The starting design is a 93-residue minibinder, two helices joined by a loop, with no dependable predicted position on its target, the alphaproteobacterial protein SlyX. Every structure and binding outcome here is computed, and none is measured.

Target sequence: MQHLEEQIAHLTRTVEELNAIVTRQQDEIDRLTRHVEMLMRREGERSQEGSGGVVLGDERPPHY

Starting binder: MDKKELKKELKKQKKALFKVIRKFKRANKEFLNLFDFFVEFVDELFDEDFIDDEDFVDEISELEDSIDTLSDKQDRYGEKFEKLLDEFEELLQ

Computed backbone of the complex, before any changes:
């Protein structure tokens, strides 16, 4: 009984620790995703620099 | 605590572990999508020879290191989950 109660307490702490680790991992994935999206935005803007020849969709002049 | 109540508590903690495992599997799936996306992006940059901004290249390298570290962590935690499940099954016999 005492050994089993100690094992349950250990398992309970381990589950709580793993839950915290998974939460931090999810936050890290979200952070990395946003950083990659930012870099893609910067690279897309660099590619559009110049005459605008790679602008998607539309060759008519902008509205003034 | 009698054996019946102890067995109830073990089943309760096993359910909590399964909830953690489901969260882990979702996070792992999102990571695999991020990894595929990042690899494709980096391959495109090298194919087009877009390595003329040193700060940009440094940011890419740091991201790669962070992604590799997270991949290693996922492998380690997957092993910990399997061991913990084995312990629960052993106690519930």

Each round changes the best design so far, and only improvements are carried forward.

Round 1 gives the binder lysine in place of Leu10, valine in place of Ala27 and methionine in place of Glu87. In the prediction, this variant seems to bind less strongly than the start. Neither version docks convincingly, so contacts cannot explain the drop.

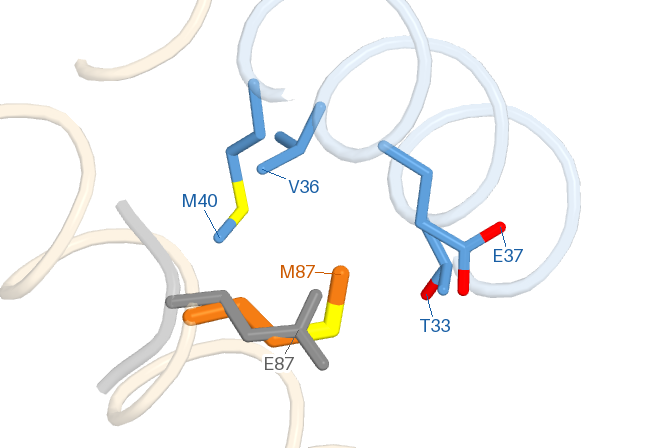
Methionine in place of binder Glu87, with the old binder laid onto the new pose, the old side chain gray, the new one orange, and target Thr33, Val36, Glu37 and Met40 blue. Dashes in these pictures mark polar contacts in a single prediction; the description keeps to bonds found in a majority of the models.

Round 2 puts leucine in place of Phe31 in the binder's first helix. With this change present, the predicted hold on the target stays about the same. The leucine rests against target Ile29, a reasonable pairing of aliphatic side chains, but that brings no clear advantage and the start is retained.

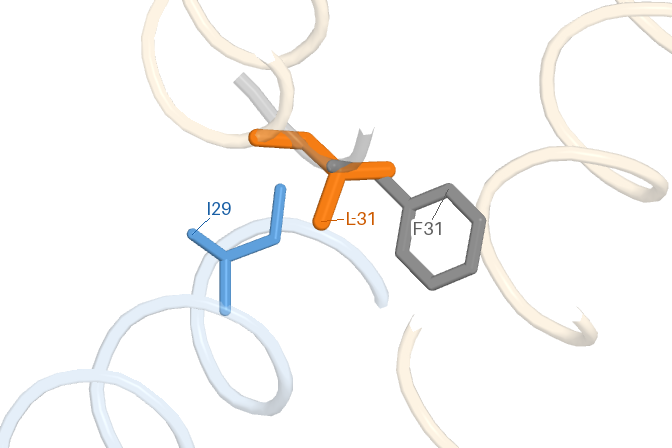
Leucine in place of binder Phe31, with target Ile29.

Round 3 tries phenylalanine in place of Val20 and valine in place of Phe56, one on each binder helix. Checked in silico, the pair looks like a downgrade. Both sites stay hydrophobic while trading bulk, but without a reliable pose the cause remains open.

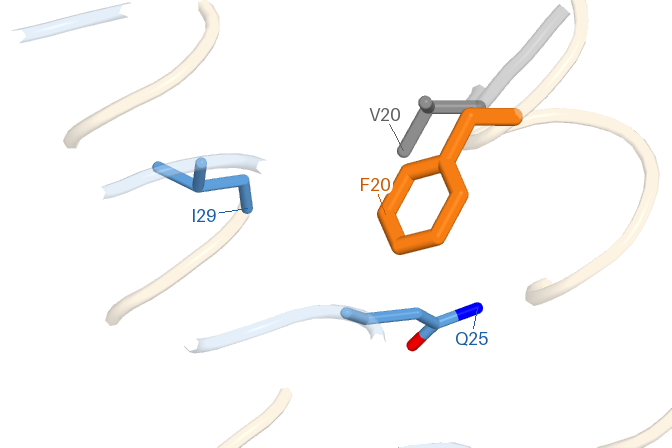
Phenylalanine in place of binder Val20, with the old binder laid onto the new pose and target Gln25 and Ile29 drawn.

Round 4 brings arginine in place of Lys23, isoleucine in place of Glu59 and leucine in place of Tyr77. If these are applied to the binder, predicted binding goes down. The changes span both helices and the placement stays uncertain, so none can be singled out.

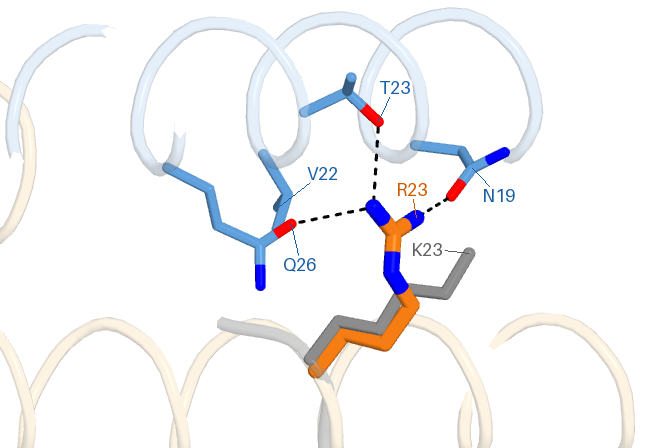
Arginine in place of binder Lys23, with target Asn19, Val22, Thr23 and Gln26.

Round 5 uses tyrosine in place of Leu17 and glutamine in place of Glu30 on the binder's first helix, plus tyrosine in place of Phe81 on its second. The set weakens modelled binding. Hydroxyl groups can be costly at hydrophobic sites, though there is no settled interface to check that idea against.

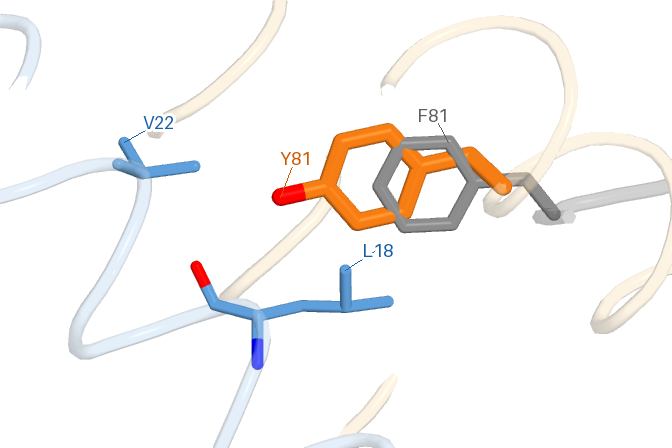
Tyrosine in place of binder Phe81, with target Leu18 and Val22.

Round 6 puts glycine in place of Ser66 in the binder's second helix. Bearing this substitution, it is predicted to bind with roughly unchanged strength. Glycine generally destabilizes helices, but no clear penalty shows in a design that still lacks a defined position, and serine stays.

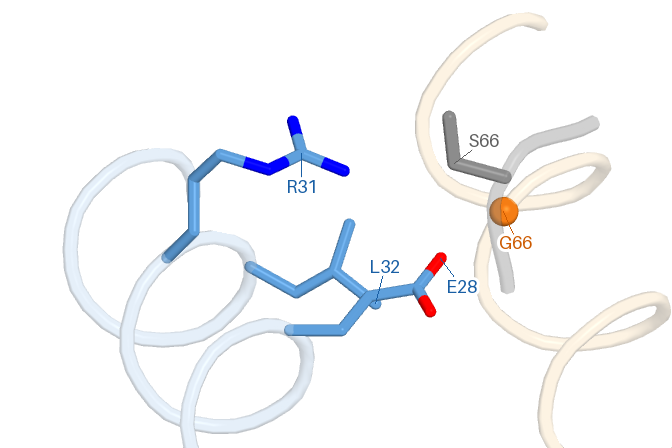
Glycine in place of binder Ser66, with target Glu28, Arg31 and Leu32.

Round 7 tries aspartate in place of binder Lys23. The computed result suggests weaker binding than the start. This shortens a first-helix side chain and reverses its charge, but the docking is too uncertain to say which matters.

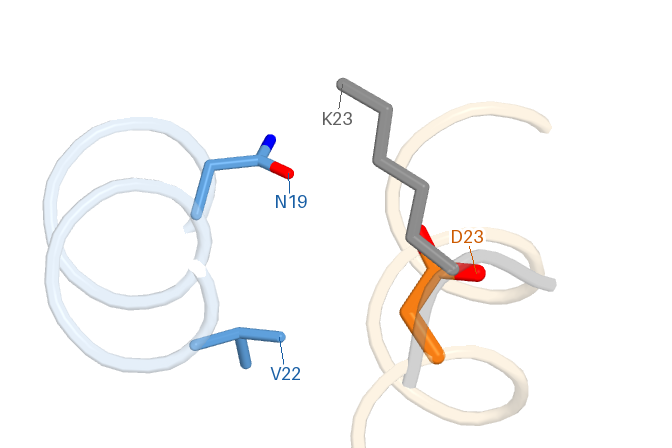
Aspartate in place of binder Lys23, with target Asn19 and Val22.

Round 8 combines tyrosine in place of Met1, lysine in place of Leu34 and alanine in place of Leu84. With all three present, the binder's grip is expected to stay much as it was. Each helix loses a leucine and no clear pose emerges, so the start remains the best design so far.

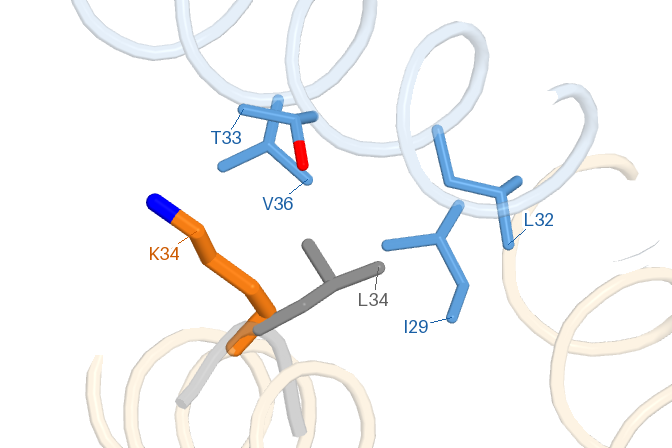
Lysine in place of binder Leu34, with target Ile29, Leu32, Thr33 and Val36.

Round 9 gives the binder proline in place of Met1, lysine in place of Gln13 and arginine in place of Glu87. In silico, this looks like a large upgrade, and all three are kept. The binder now has a defined position, with its first-helix Lys13 against target Thr12 and its second-helix Arg87 against target Leu11. Its terminal Pro1 just grazes target Met1 and Glu5.

Lysine and arginine have long carbon stems suited to such packing, and the added positive charge may complement the acidic start of the target. Since the changes arrive together, the credit belongs to the set.

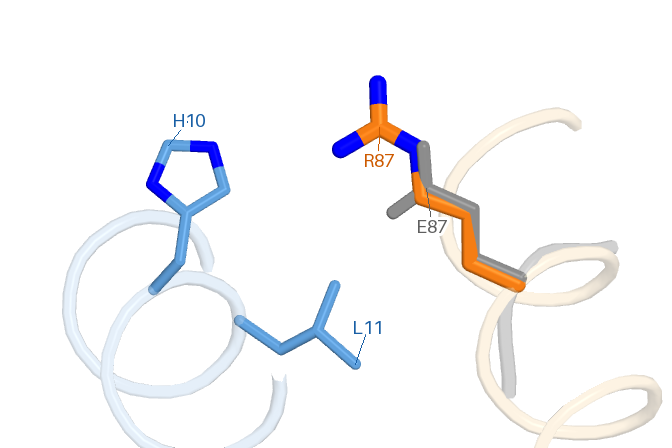
Arginine in place of binder Glu87, with target His10 and Leu11.

Round 10 puts arginine in place of Phe50 in the binder's connecting loop. With that applied, predicted binding goes up, and the change is kept. Phenylalanine simply leans on target Glu43, whereas arginine forms a salt bridge with it and a hydrogen bond to target Ser47. Giving these polar groups a partner plausibly outweighs both the nearby positive charge of target Arg46 and the lost contact between binder Leu34 and target Ile29.

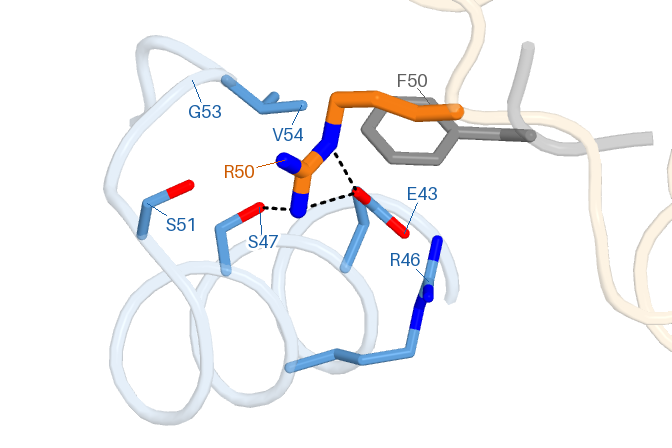
Arginine in place of binder Phe50, with target Glu43, Arg46 and Ser47.

Round 11 tries tryptophan in place of Tyr77 on the binder's second helix. The change weakens predicted binding and is dropped. Either ring lies against target Ile21 and Gln25, and the variant even adds packing from binder Gln74 to target Gln25 and from binder Leu84 to target Leu11. The contacts therefore don't explain the loss, although the bigger ring may be an awkward fit.

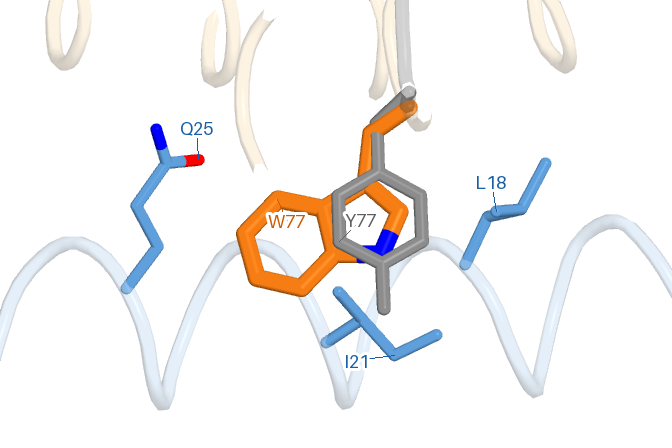
Tryptophan in place of binder Tyr77, with target Leu18, Ile21 and Gln25.

Round 12 combines lysine in place of Arg26, tyrosine in place of Leu34 and phenylalanine in place of Tyr77. Bearing these, the binder is predicted to bind far less strongly, and the set is discarded. The defined pose is gone. Beforehand, binder Arg26 touches target Tyr64, binder Leu34 sits among target Leu32, Thr33 and Val36, and binder Tyr77 meets target Ile21 and Gln25. A bulky, polar-tipped tyrosine may fit the leucine's site poorly, but the other changes could contribute.

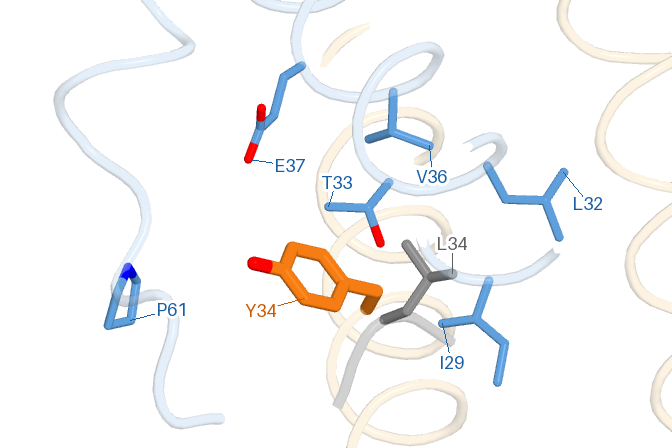
Tyrosine in place of binder Leu34, with target Ile29, Leu32, Thr33 and Val36.

Round 13 gives the binder arginine in place of Lys23 and leucine in place of Ile67. As modelled, it seems to bind more strongly than the best design so far, and both changes are kept. Like the lysine, Arg23 hydrogen-bonds to target Asn19 and Thr23 and lies across target Val22. On the binder's second helix, residue 67 only brushes target Leu32 either way.

The differences appear elsewhere. Binder Phe24 and Glu30 gain packing with target Gln25 and Ile29 respectively, binder Arg50 gains a hydrogen bond to the backbone of target Glu43, and binder Tyr77 loses touch with target Gln25. A small resettling of the interface may be responsible, with neither change isolated as its cause.

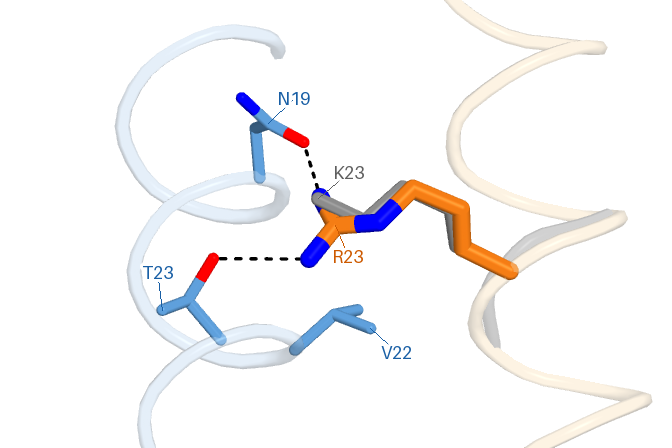
Arginine in place of binder Lys23, with target Asn19, Val22 and Thr23.

Round 14 puts phenylalanine in place of Glu59, arginine in place of Leu63 and phenylalanine in place of Ser66, all on the binder's second helix. With these present, the predicted hold loosens drastically, and none is kept. The binder no longer docks reliably. In the best design so far, its Glu59 forms a salt bridge with target Arg42 and a hydrogen bond to target His35. Its Leu63 nestles against target His35, Val36 and Leu39, and its Ser66 touches target Leu32. Losing a charge pair, pushing a charge into a hydrophobic patch and adding bulk are all plausible causes.

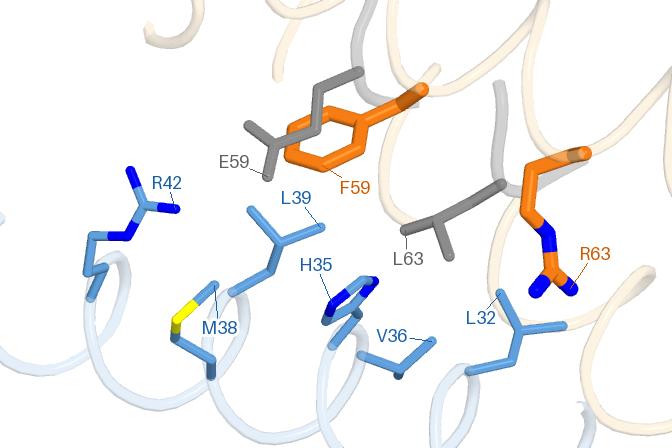
Phenylalanine in place of binder Glu59 and arginine in place of binder Leu63, with target His35, Val36, Leu39 and Arg42.

Round 15 tries asparagine in place of binder Arg23. Checked computationally, it looks like a downgrade, so arginine stays. The hydrogen bonds to target Asn19 and Thr23 disappear, contact with target Val22 becomes marginal, and binder Asn33 loses its contact with target Pro62. Asparagine can form hydrogen bonds but is probably too short to make these, which also fits the earlier aspartate result.

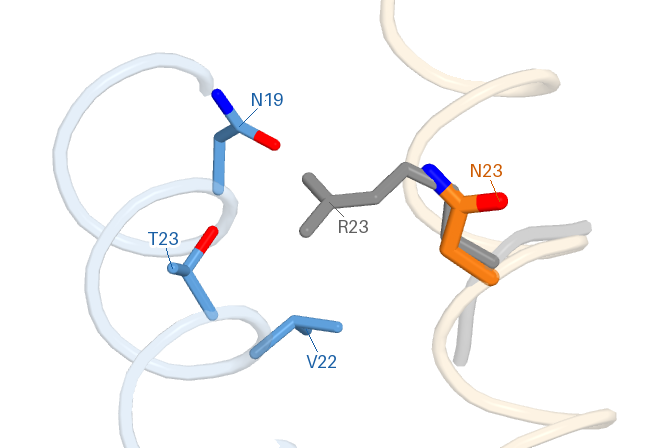
Asparagine in place of binder Arg23, with target Asn19, Val22 and Thr23.

Round 16 puts threonine in place of binder Tyr77. Once it is applied, computed binding goes up, and the change is kept. Packing against target Ile21 gives way to a hydrogen bond with target Gln25. Binder Leu70 now meets that glutamine while binder Phe24 and Gln74 leave it, and binder Lys73 gains a salt bridge with target Glu28. A small polar residue may let this stretch settle better than a ring does, consistent with the tryptophan result.

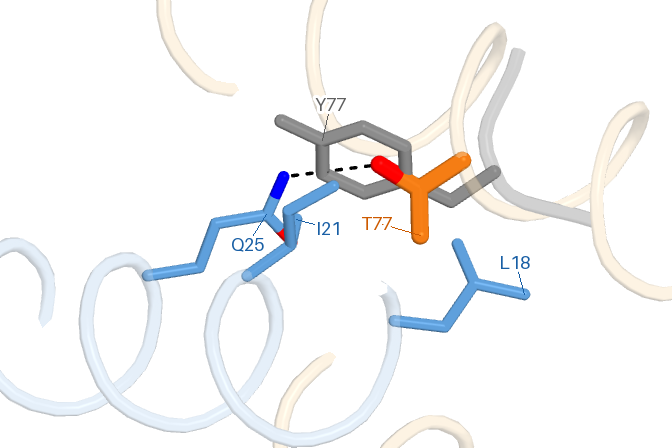
Threonine in place of binder Tyr77, with target Leu18, Ile21 and Gln25.

Round 17 uses valine in place of Leu45 in the binder's first helix, leucine in place of Ile51 in its loop and arginine in place of Glu79 in its second helix. The set leaves predicted binding about as it is and is not adopted. Valine loses the leucine's contact with target Glu43, and the other two positions have no consistent target contact before or after. Binder Arg50 trades backbone-mediated hydrogen bonds for packing against target Arg46, and binder Glu59 slips off target Leu39, with little apparent net effect.

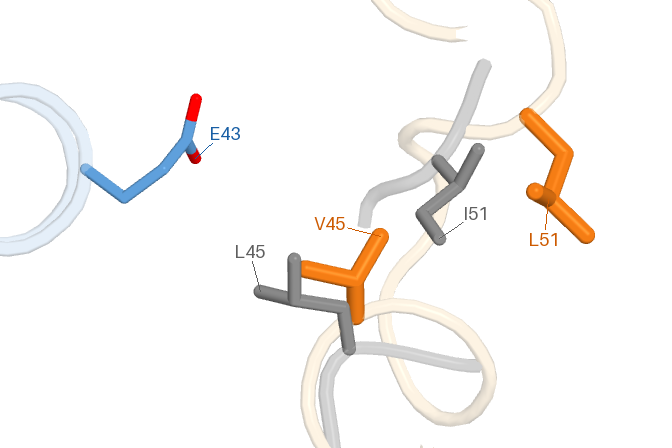
Valine in place of binder Leu45 and leucine in place of binder Ile51, with target Glu43.

The best design overall comes from round 16 and carries Pro1, Lys13, Arg23, Arg50, Leu67, Thr77 and Arg87. It is predicted to bind far better than the start, through a confidently modelled interface.

Final binder: PDKKELKKELKKKKKALFKVIRRFKRANKEFLNLFDFFVEFVDELFDEDRIDDEDFVDEISELEDSLDTLSDKQDRTGEKFEKLLDRFEELLQ

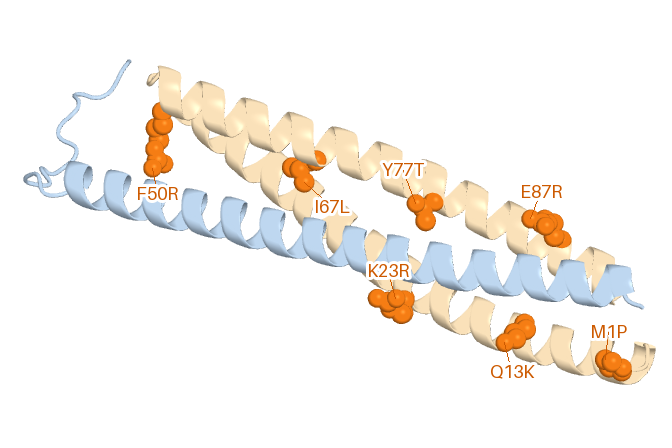
The whole final complex, with the target pale blue, the binder pale orange and side chains that differ from the start as orange spheres.

For this target, the predictions favor two helices laying a hydrophobic seam along its helical length. Binder Leu6, Leu10, Leu17, Leu84, Phe88 and Leu91 cover target Leu4, Ile8, Leu11 and Val15. Binder Phe24, Phe31, Leu70 and Phe81 continue over target Leu18, Val22 and Ile29, and binder Leu34, Phe37, Phe41, Phe56 and Leu63 meet target Leu32, Val36, Leu39 and Met40.

Beside that seam, they favor polar residues matched in reach and charge. Binder position 23 suits a long donor for target Asn19 and Thr23, position 50 an arginine for target Glu43, and position 77 a small hydrogen-bonding partner for target Gln25. Binder Glu59 and Lys73 pair with target Arg42 and Glu28, while binder Pro1, Lys13 and Arg87 are supported as a group.

The predictions argue against short side chains at binder position 23 and large rings at 77. With less certainty about the individual culprits, they also discourage combinations that add bulk at binder position 34 or 66, put a charge at 63 or remove the acid at 59.